# A nanobody against a bacterial cupin domain-containing protein

The target was a bacterial cupin domain-containing protein: MTLPEHPTFTGRVSARALRVADGDSRLVAYEVTFAAEARTHWHTHPHGQLLLVTAGVARVQLEGAPVAELGPGDSLWIPPAARHWHGAAPAGPMTHIAMQEAAADGATVTWSEPVSDTTYHHDERSTPSKGSP

The starting nanobody, numbered sequentially along its chain, was: EVQLQESGGGLVQAGGSLRLSCAASGSTSNIASMGWYRQAPGKQREVVAVIRNDGIIYYVDSVKGRFTISRDNAKNTVYLQMNSLKPEDTAVYYCNVKIEDFFGTQEWGKGTLVTVSS

This is the structural model for those sequences.
């Protein structure tokens, strides 16, 4: 499903809910597809976020760390309160499952500024392992 | 788009009561929770009470036993009954809704001032 343009994303993104918070479980999970170069703004999650890439190549960055690329089967844990962004690499679309825990008041995310093209394309020559930040 | 219309704020003596109301209108089909936050001068906005669609309720400790949140689902309206008010409850109270979507969308009211005099 293609979502409308949203002010907290750059480029086209579509998403399908896999789980919403219900009863005692605050687990929230979405399958999300990004068009090439589409990405979130910088943001944080109150209880962290697990990303699992299922297709294409993701670009991900925690503030203060190099941009990393993740392929299908790779996962990344993003700690609570860590500023980060994620999206598709330039070569094509990317799909990942995004999983997080809603806070007791229901909050899942705090959005910040857009990710500039300069930040998005920055290559710091890191050699990430599977599951690395 | 969700629009929020708050009412019920005002000036009250310590020990008194007020009832806040907030009606949600517009695209309300995916509202996941409704609630109240407050901001006193010089302080950060803090949660007061939230009610989820599944009926689960959250209160900040400082209001438990004094405040009651409730929701009329047919009207998409949330209420906050505030009893035994104290001067430290003085703040602007904001209605909040959270939308069930990937973006974590929230909508905020303009706020209503509650002043509790000693």
């Amino acid at each position: 499903m293609t979502l409308p343009e949203h002010p907290t994303f750059t480029g086209r993104v579509s998403a399908r809910a896999l789980r919403v918070a219900d009863g005692d479980s605050r687990l929230v999970a979405y399958e999300v597809t990004f068009a090439a170069e589409a990405r979130t703004h910088w943001h944080t999650h109150p209880h962290g976020q697990l990303l699992l890439v299922t297709a294409g190549v993701a670009r991900v960055q925690l503030e203060g760390a190099p941009v990393a690329e993740l392929g299908p089967g790779d996962s990344l844990w993003i700690p609570p309160a860590a500023r980060h962004w994620h999206g598709a690499a330039p070569a094509g679309p990317m799909t990942h499952i995004a999983m997080q825990e809603a806070a007791a008041d229901g909050a899942t995310v705090t959005w910040s500024e857009p990710v500039s093209d300069t930040t998005y394309h920055h290559d710091e020559r890191s050699t990430p392992s599977k599951g690395s930040p | 788009e969700v629009q929020l219309q708050e009412s019920g704020g005002g000036l009250v003596q310590a020990g008194g009561s007020l009832r806040l109301s907030c009606a949600a209108s517009g695209s309300t089909s995916n509202i996941a929770s409704m609630g109240w936050y407050r901001q006193a001068p010089g302080k950060q906005r803090e949660v007061v009470a939230v009610i989820r669609n599944d009926g689960i309720i959250y209160y900040v400790d400082s209001v438990k036993g004094r405040f009651t949140i409730s929701r009329d689902n047919a009207k998409n309206t949330v209420y906050l009954q505030m009893n035994s008010l104290k001067p430290e409850d003085t703040a602007v109270y904001y209605c909040n809704v959270k939308i069930e979507d990937f973006f974590g969308t929230q909508e905020w009211g303009k706020g209503t001032l509650v002043t509790v005099s000693s």

All structures and outcomes here came from computational prediction, and none was tested experimentally.

## The CDR loops and the target surface around Tyr30 and Gly23

When Arg52Asn/Phe102Met was put into the binder, predicted affinity fell below that of the starting design, the initial incumbent. In CDR2, Arg52 had hydrogen-bonded to the backbone of target Gly23, albeit near the like-charged target Arg26. Asparagine lost that bond and only grazed target Ala104. In CDR3, Met102 covered the same hydrophobic patch as phenylalanine had: target Phe9, Ala15, Tyr30 and Val32. The lost bond was the visible cost, though either change could have contributed.

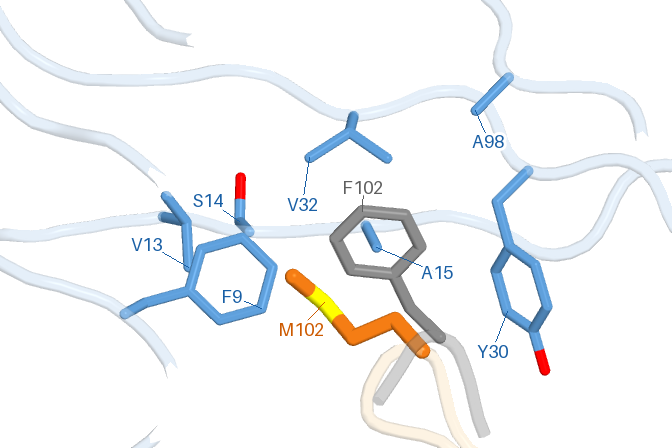
Phe102Met beside target Phe9, Ala15, Tyr30 and Val32, with the old side chain gray, the new one orange and the target's residues blue. Only one of the repeated predictions is pictured each time, with dashes for its possible hydrogen bonds; the discussion ignores those that don't recur across predictions.

Introduced into the binder, Lys98Arg/Gly104Leu gave a predicted affinity that was severely compromised. In CDR3, Lys98 had bonded to the backbone of target Asp105 and lain against target Gly106 and Ala107, while Gly104 brushed target Thr108 and Val109. The variant could not be placed reliably. Arginine preserved the charge, so I suspected the leucine, which added bulk and restricted the backbone.

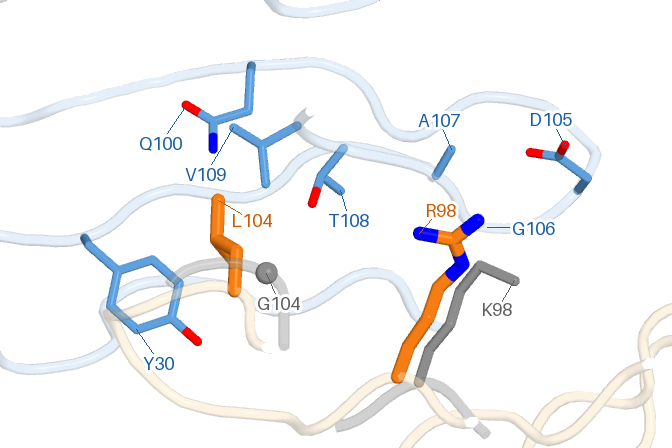
Lys98Arg/Gly104Leu beside the target stretch from Asp105 to Val109.

Modelled binding strength for the Ser33Lys/Asp54Trp variant seemed far lower than for the incumbent. Ser33, in CDR1, had made no consistent contact. Asp54, in CDR2, had bonded to the backbone of target Gly23 despite sitting near the acidic target Asp22. Tryptophan removed that like-charge pairing but may have been too large. With no dependable model of the complex, this remained a guess.

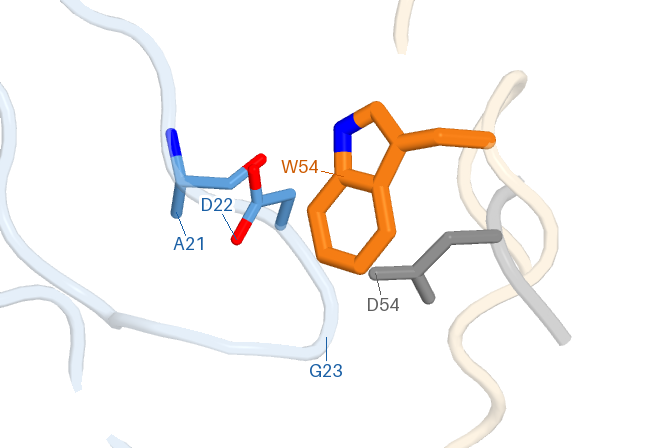
Asp54Trp beside target Ala21, Asp22 and Gly23.

When Asp101Phe/Gln106Val went into CDR3, predicted affinity dropped sharply. Binder Asp101 had used its backbone to bond to target Tyr30, and binder Gln106 had only skimmed target Ala107 and Val109. No convincing binding mode emerged. In principle a backbone bond can survive a new side chain, so the old contacts did not explain the loss.

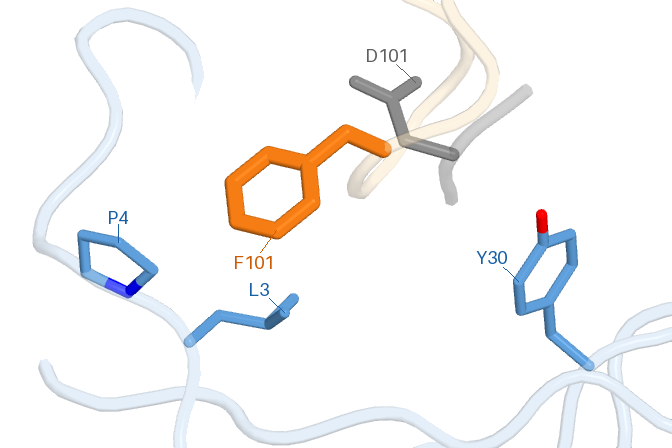
Asp101Phe near target Leu3, Pro4 and Tyr30, with the variant laid onto the earlier design's pose.

The pair Asp101Pro/Phe102Tyr gave a computed affinity that was badly compromised, again without a reliable placement. Proline lacks an amide hydrogen and constrains the backbone, which here had bonded to target Tyr30. Tyrosine brought a hydroxyl to the hydrophobic patch around target Phe9 and Val32. Either could have unseated CDR3.

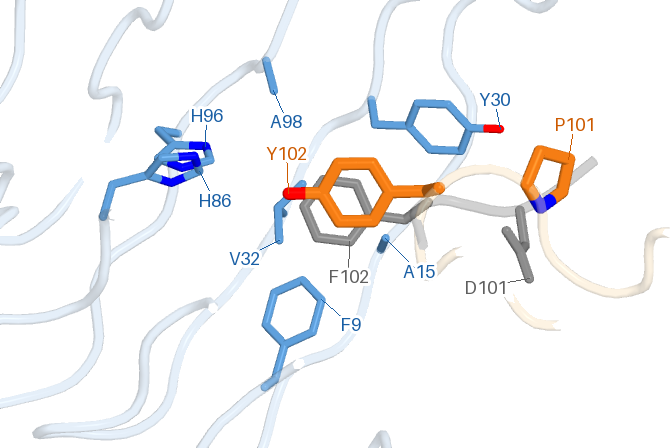
Asp101Pro/Phe102Tyr beside target Phe9, Ala15, Tyr30 and Val32.

## The Asp105 loop and the patch around Phe9

Predicted binding for the Lys98Arg/Phe102Ile variant seemed stronger than for the incumbent. Binder Arg98 kept lysine's bond to the backbone of target Asp105 and its packing on Gly106 and Ala107. Binder Ile102 met target Phe9, Ala15, Tyr30 and Val32, so the patch did not require an aromatic ring. Elsewhere, binder Arg52 gained contact with target Ala21, while framework Tyr37 lost its bond to target Asp105. A subtly better fit may have accounted for the gain, but neither change could claim it alone.

Both changes were carried forward in the new incumbent. Since arginine was tolerated here, Gly104Leu became the likelier cause of the earlier loss.

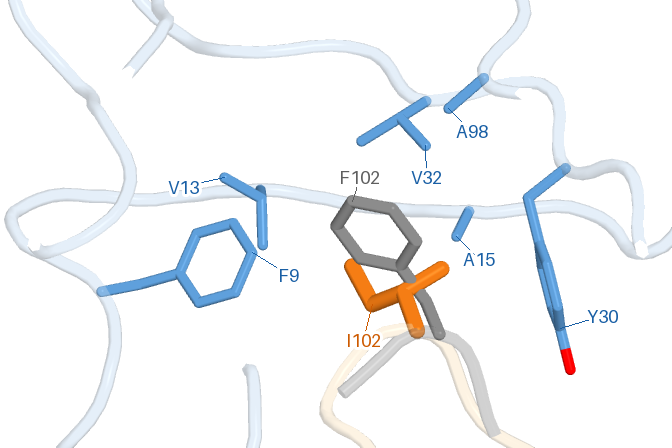
Phe102Ile beside target Phe9, Val13, Ala15, Tyr30 and Val32.

When Tyr58His/Phe103Tyr was added, predicted affinity rose. His58, in CDR2, lay against target Ala104 and Asp105 as tyrosine had. Tyr103, in CDR3, retained the packing on target His6 and Phe9 and the backbone bond to target Trp111. The differences appeared around target Asp105, which regained its bond from binder Tyr37 and formed a salt bridge with binder Arg98. I inferred that the pair let the binder settle more closely around this acidic residue. This design became the incumbent, with all its changes retained.

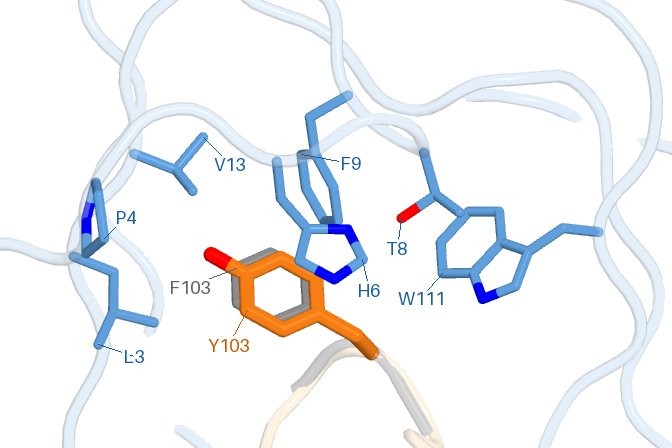
Phe103Tyr beside target His6, Thr8, Phe9 and Trp111.

Introduced into this binder, Arg98Leu/Tyr103Phe gave a modelled affinity that was greatly reduced. Leu98 could form neither the salt bridge nor the backbone bond with target Asp105, and kept only the packing on target Gly106. Binder Arg52 also left target Ala21. Phe103 preserved tyrosine's contacts and had served in earlier incumbents, so removing the charge at 98 was probably the larger cost.

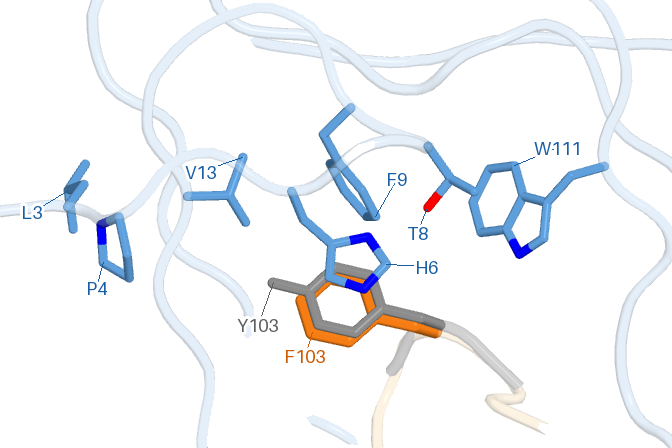
Tyr103Phe beside target His6, Thr8, Phe9 and Trp111.

Computed binding strength for the Ile56Tyr/His58Tyr variant seemed about level with the incumbent, which stayed in place. In CDR2, Ile56 had rested on target Gly23, whereas Tyr56 only brushed Gly23 and Asp24. Binder Tyr58 covered target Ala104 and Asp105 as histidine had. Unless the changes offset each other, the packing at 56 mattered little and either ring suited 58.

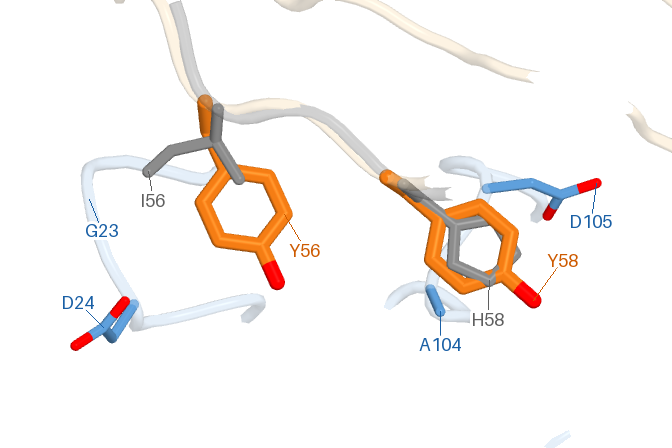
Ile56Tyr/His58Tyr beside target Gly23, Asp24, Ala104 and Asp105.

When Asp101Ile/Tyr103Gln was put into the binder, predicted affinity fell steeply, and the position of the nanobody became uncertain. The original residues had made backbone bonds to target Tyr30 and Trp111, respectively. Glutamine removed the ring that had lain against target His6 and Phe9, while the β-branched isoleucine may have altered the shape of CDR3.

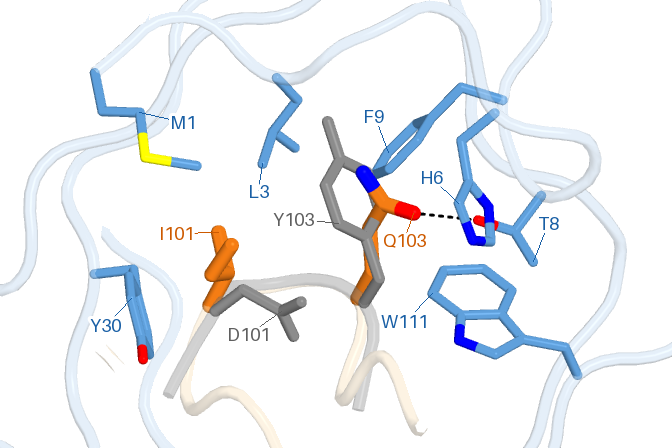
Asp101Ile/Tyr103Gln near target His6, Phe9, Tyr30 and Trp111.

Introducing Arg98His/Ile102Leu gave a predicted affinity that was heavily compromised. Binder His98, shorter and usually neutral, kept the backbone bond to target Asp105 but lost the salt bridge and the packing on target Ala107. Binder Arg52 also lost target Ala21, and binder His58 lost Asp105. Leu102 still covered the hydrophobic patch and even reached target Leu3. The contacts pointed to a loosened Asp105 loop, without clearing the leucine.

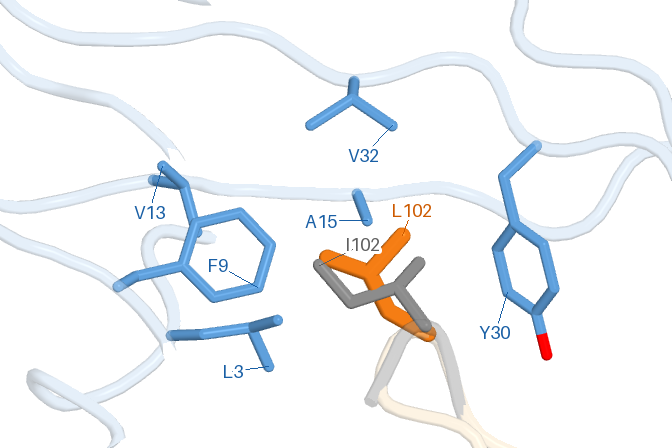
Ile102Leu beside target Leu3, Phe9, Ala15, Tyr30 and Val32.

Binding for the His58Trp/Ile102Val variant was predicted to be much weaker than for the incumbent. Binder Trp58 still met target Ala104 and Asp105, but the shorter Val102 lost target Phe9 and Val32, keeping only Ala15 and Tyr30. Target Asp105 also lost its bonds to binder Tyr37 and Arg98, including the salt bridge. Valine apparently underfilled the patch, and the large indole may have displaced the Asp105 loop.

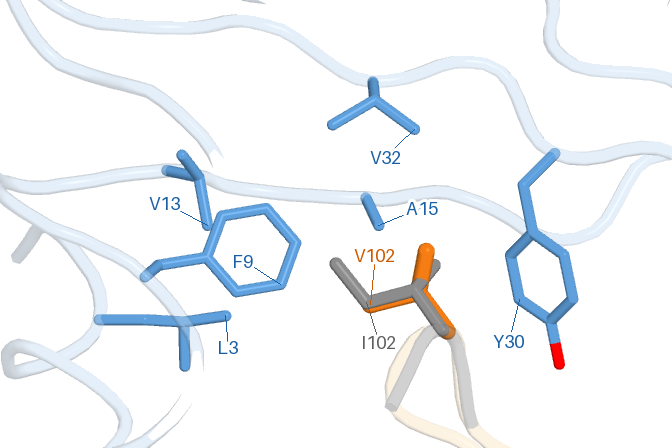
Ile102Val beside target Phe9, Ala15, Tyr30 and Val32.

## CDR3 along Thr108, His6 and Tyr30

When Ile102Leu/Gly104Glu was put into the binder, computed affinity fell a long way. Leu102 kept isoleucine's partners. Glu104 packed on target Ala107 and Val109 and bonded to the backbone of target Thr108, where glycine had made little contact. Framework Val47, however, came away from target Asp105. The new contacts did not explain the loss. Position 104 may have needed glycine's flexibility, but Leu102 had now appeared in two poor designs and was equally suspect.

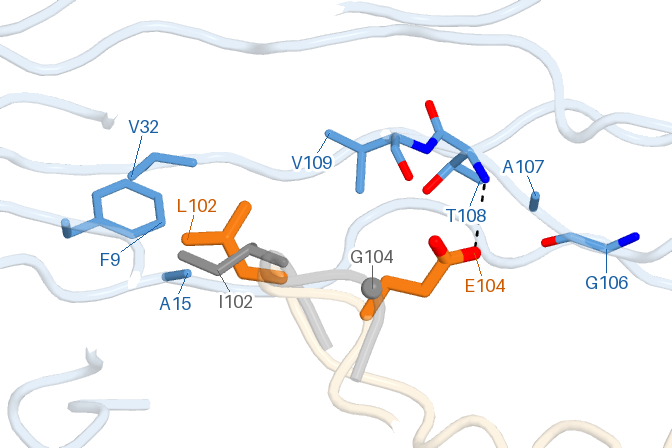
Ile102Leu/Gly104Glu beside target Phe9, Ala15, Val32 and the stretch from Gly106 to Val109.

Introduced together, Tyr103Glu/Gly104Gln gave a predicted affinity that was compromised, though less severely. Binder Glu103 kept tyrosine's contacts, added hydrogen bonds to target His6 and Thr8, and packed on Pro7 and Thr8. Binder Gln104 bonded to target Gly106 and Thr108 and lay against Ala107. Meanwhile, binder Asp101 lost its backbone bond to target Tyr30. CDR3 had perhaps shifted, and the new polar contacts may not have repaid the cost of shedding water.

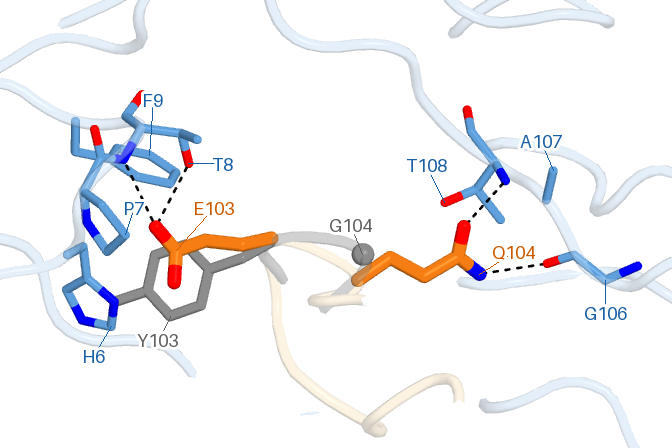
Tyr103Glu/Gly104Gln beside target His6, Thr8, Phe9, Gly106 and Thr108.

Modelled binding strength for the His58Met/Arg98Thr variant seemed far below the incumbent's. Binder Met58 kept target Ala104 but lost Asp105. The short, neutral Thr98 gave up arginine's bonds and hardly reached target Asp105 and Gly106. Binder Val47 and Arg52 also lost their packing on target Asp105 and Ala21, respectively. As with leucine and histidine, the result suggested that 98 needed both length and positive charge.

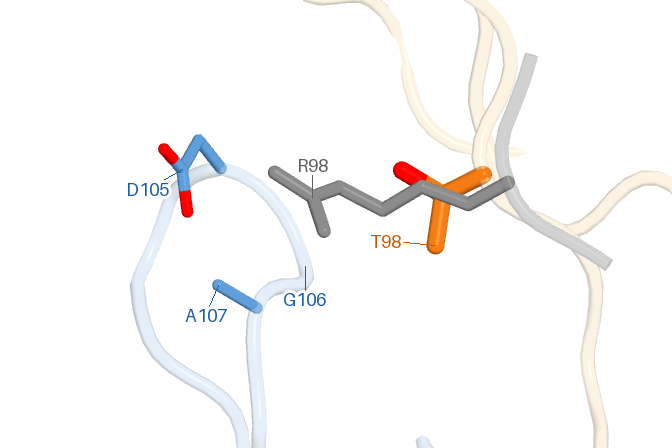
Arg98Thr beside target Asp105, Gly106 and Ala107.

When Ile56Val/Asp101Glu was put into the binder, predicted affinity dropped markedly, although both changes were conservative. Binder Val56 still rested on target Gly23, but Glu101 lost the backbone bond to target Tyr30 and only grazed that residue. Negative charge alone therefore seemed insufficient at 101. Aspartate's shorter side chain may have helped shape the loop.

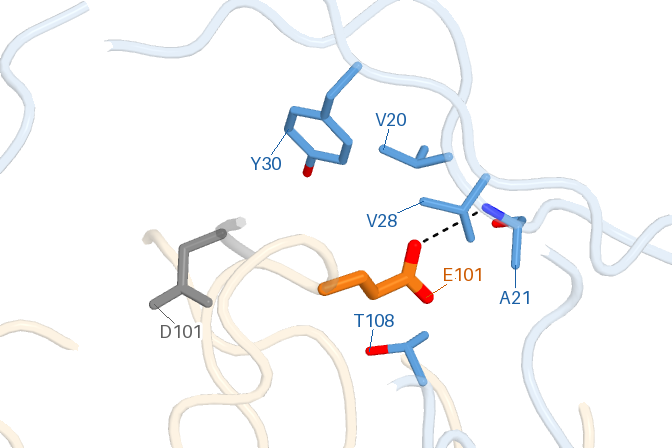
Asp101Glu near target Val20, Val28 and Tyr30, with the old binder laid onto the new pose.

The combination Glu100Tyr/Tyr103Lys gave a computed affinity that was greatly diminished. In CDR3, Tyr100 kept glutamate's packing on target Val20 but lost its hydrogen bond to target Tyr30. Lys103 retained target Phe9 and the backbone bond to Trp111, but lost His6. Binder Val47 and Ile56 also left target Asp105 and Gly23, respectively, suggesting that the disturbance spread beyond CDR3.

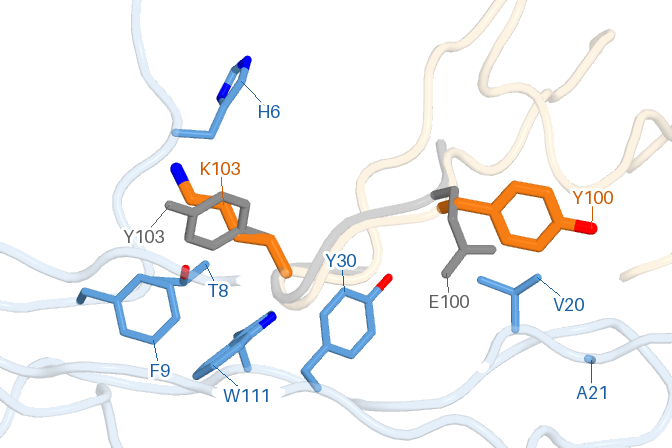
Glu100Tyr/Tyr103Lys beside target His6, Phe9, Val20, Tyr30 and Trp111.

Predicted binding for the Asp101Tyr/Tyr103Gln variant seemed much weaker than for the incumbent, and no trustworthy complex was obtained. Once again, the changes removed the aspartate whose backbone had bonded to target Tyr30 and the ring that had covered target His6 and Phe9. A new ring at 101 evidently did not compensate.

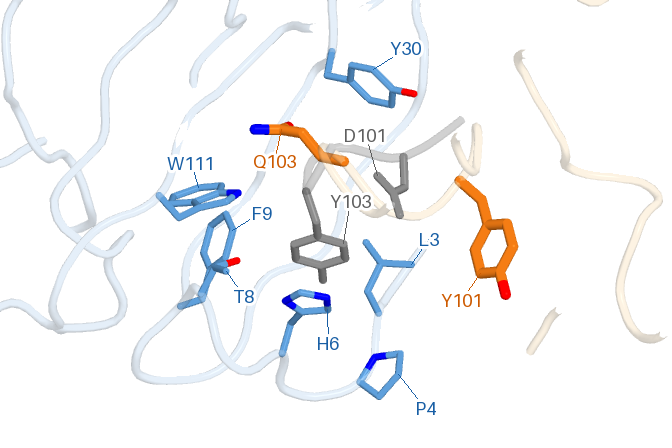
Asp101Tyr/Tyr103Gln near target His6, Phe9, Tyr30 and Trp111, with the variant laid onto the earlier design's pose.

## The whole interface

The best design carried Tyr58His/Lys98Arg/Phe102Ile/Phe103Tyr. It had a confidently modelled interface and was predicted to bind better than the starting nanobody.

Its sequence was: EVQLQESGGGLVQAGGSLRLSCAASGSTSNIASMGWYRQAPGKQREVVAVIRNDGIIHYVDSVKGRFTISRDNAKNTVYLQMNSLKPEDTAVYYCNVRIEDIYGTQEWGKGTLVTVSS

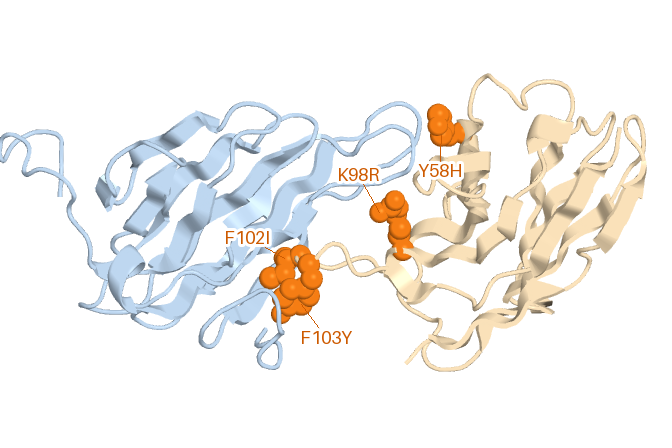
The final complex, with the target pale blue, the binder pale orange and the side chains that differ from the start as orange spheres.

The predictions favored a binder that surrounded target Asp105, with Tyr37, Val47, Val50, a histidine or tyrosine at 58, and a long cationic residue at 98. Arginine held that position in the best design, and variants with leucine, histidine or threonine there fared much worse. In CDR2, they favored keeping Arg52 and Asp54 bonded to the backbone of target Gly23.

In CDR3, they favored Glu100 and Asp101 bonded to target Tyr30, a nonpolar residue at 102 spanning target Phe9, Ala15, Tyr30 and Val32, and an aromatic ring at 103 against target His6 and Phe9. Isoleucine served at 102 in the best design, and phenylalanine was workable, while designs with methionine, leucine, valine or tyrosine lost ground.

The predictions argued against replacing binder Asp101 or Gly104, or putting a nonaromatic polar residue at 103, even where that added contacts. Because the changes always came in pairs, each of these preferences remained an inference from the pattern across designs.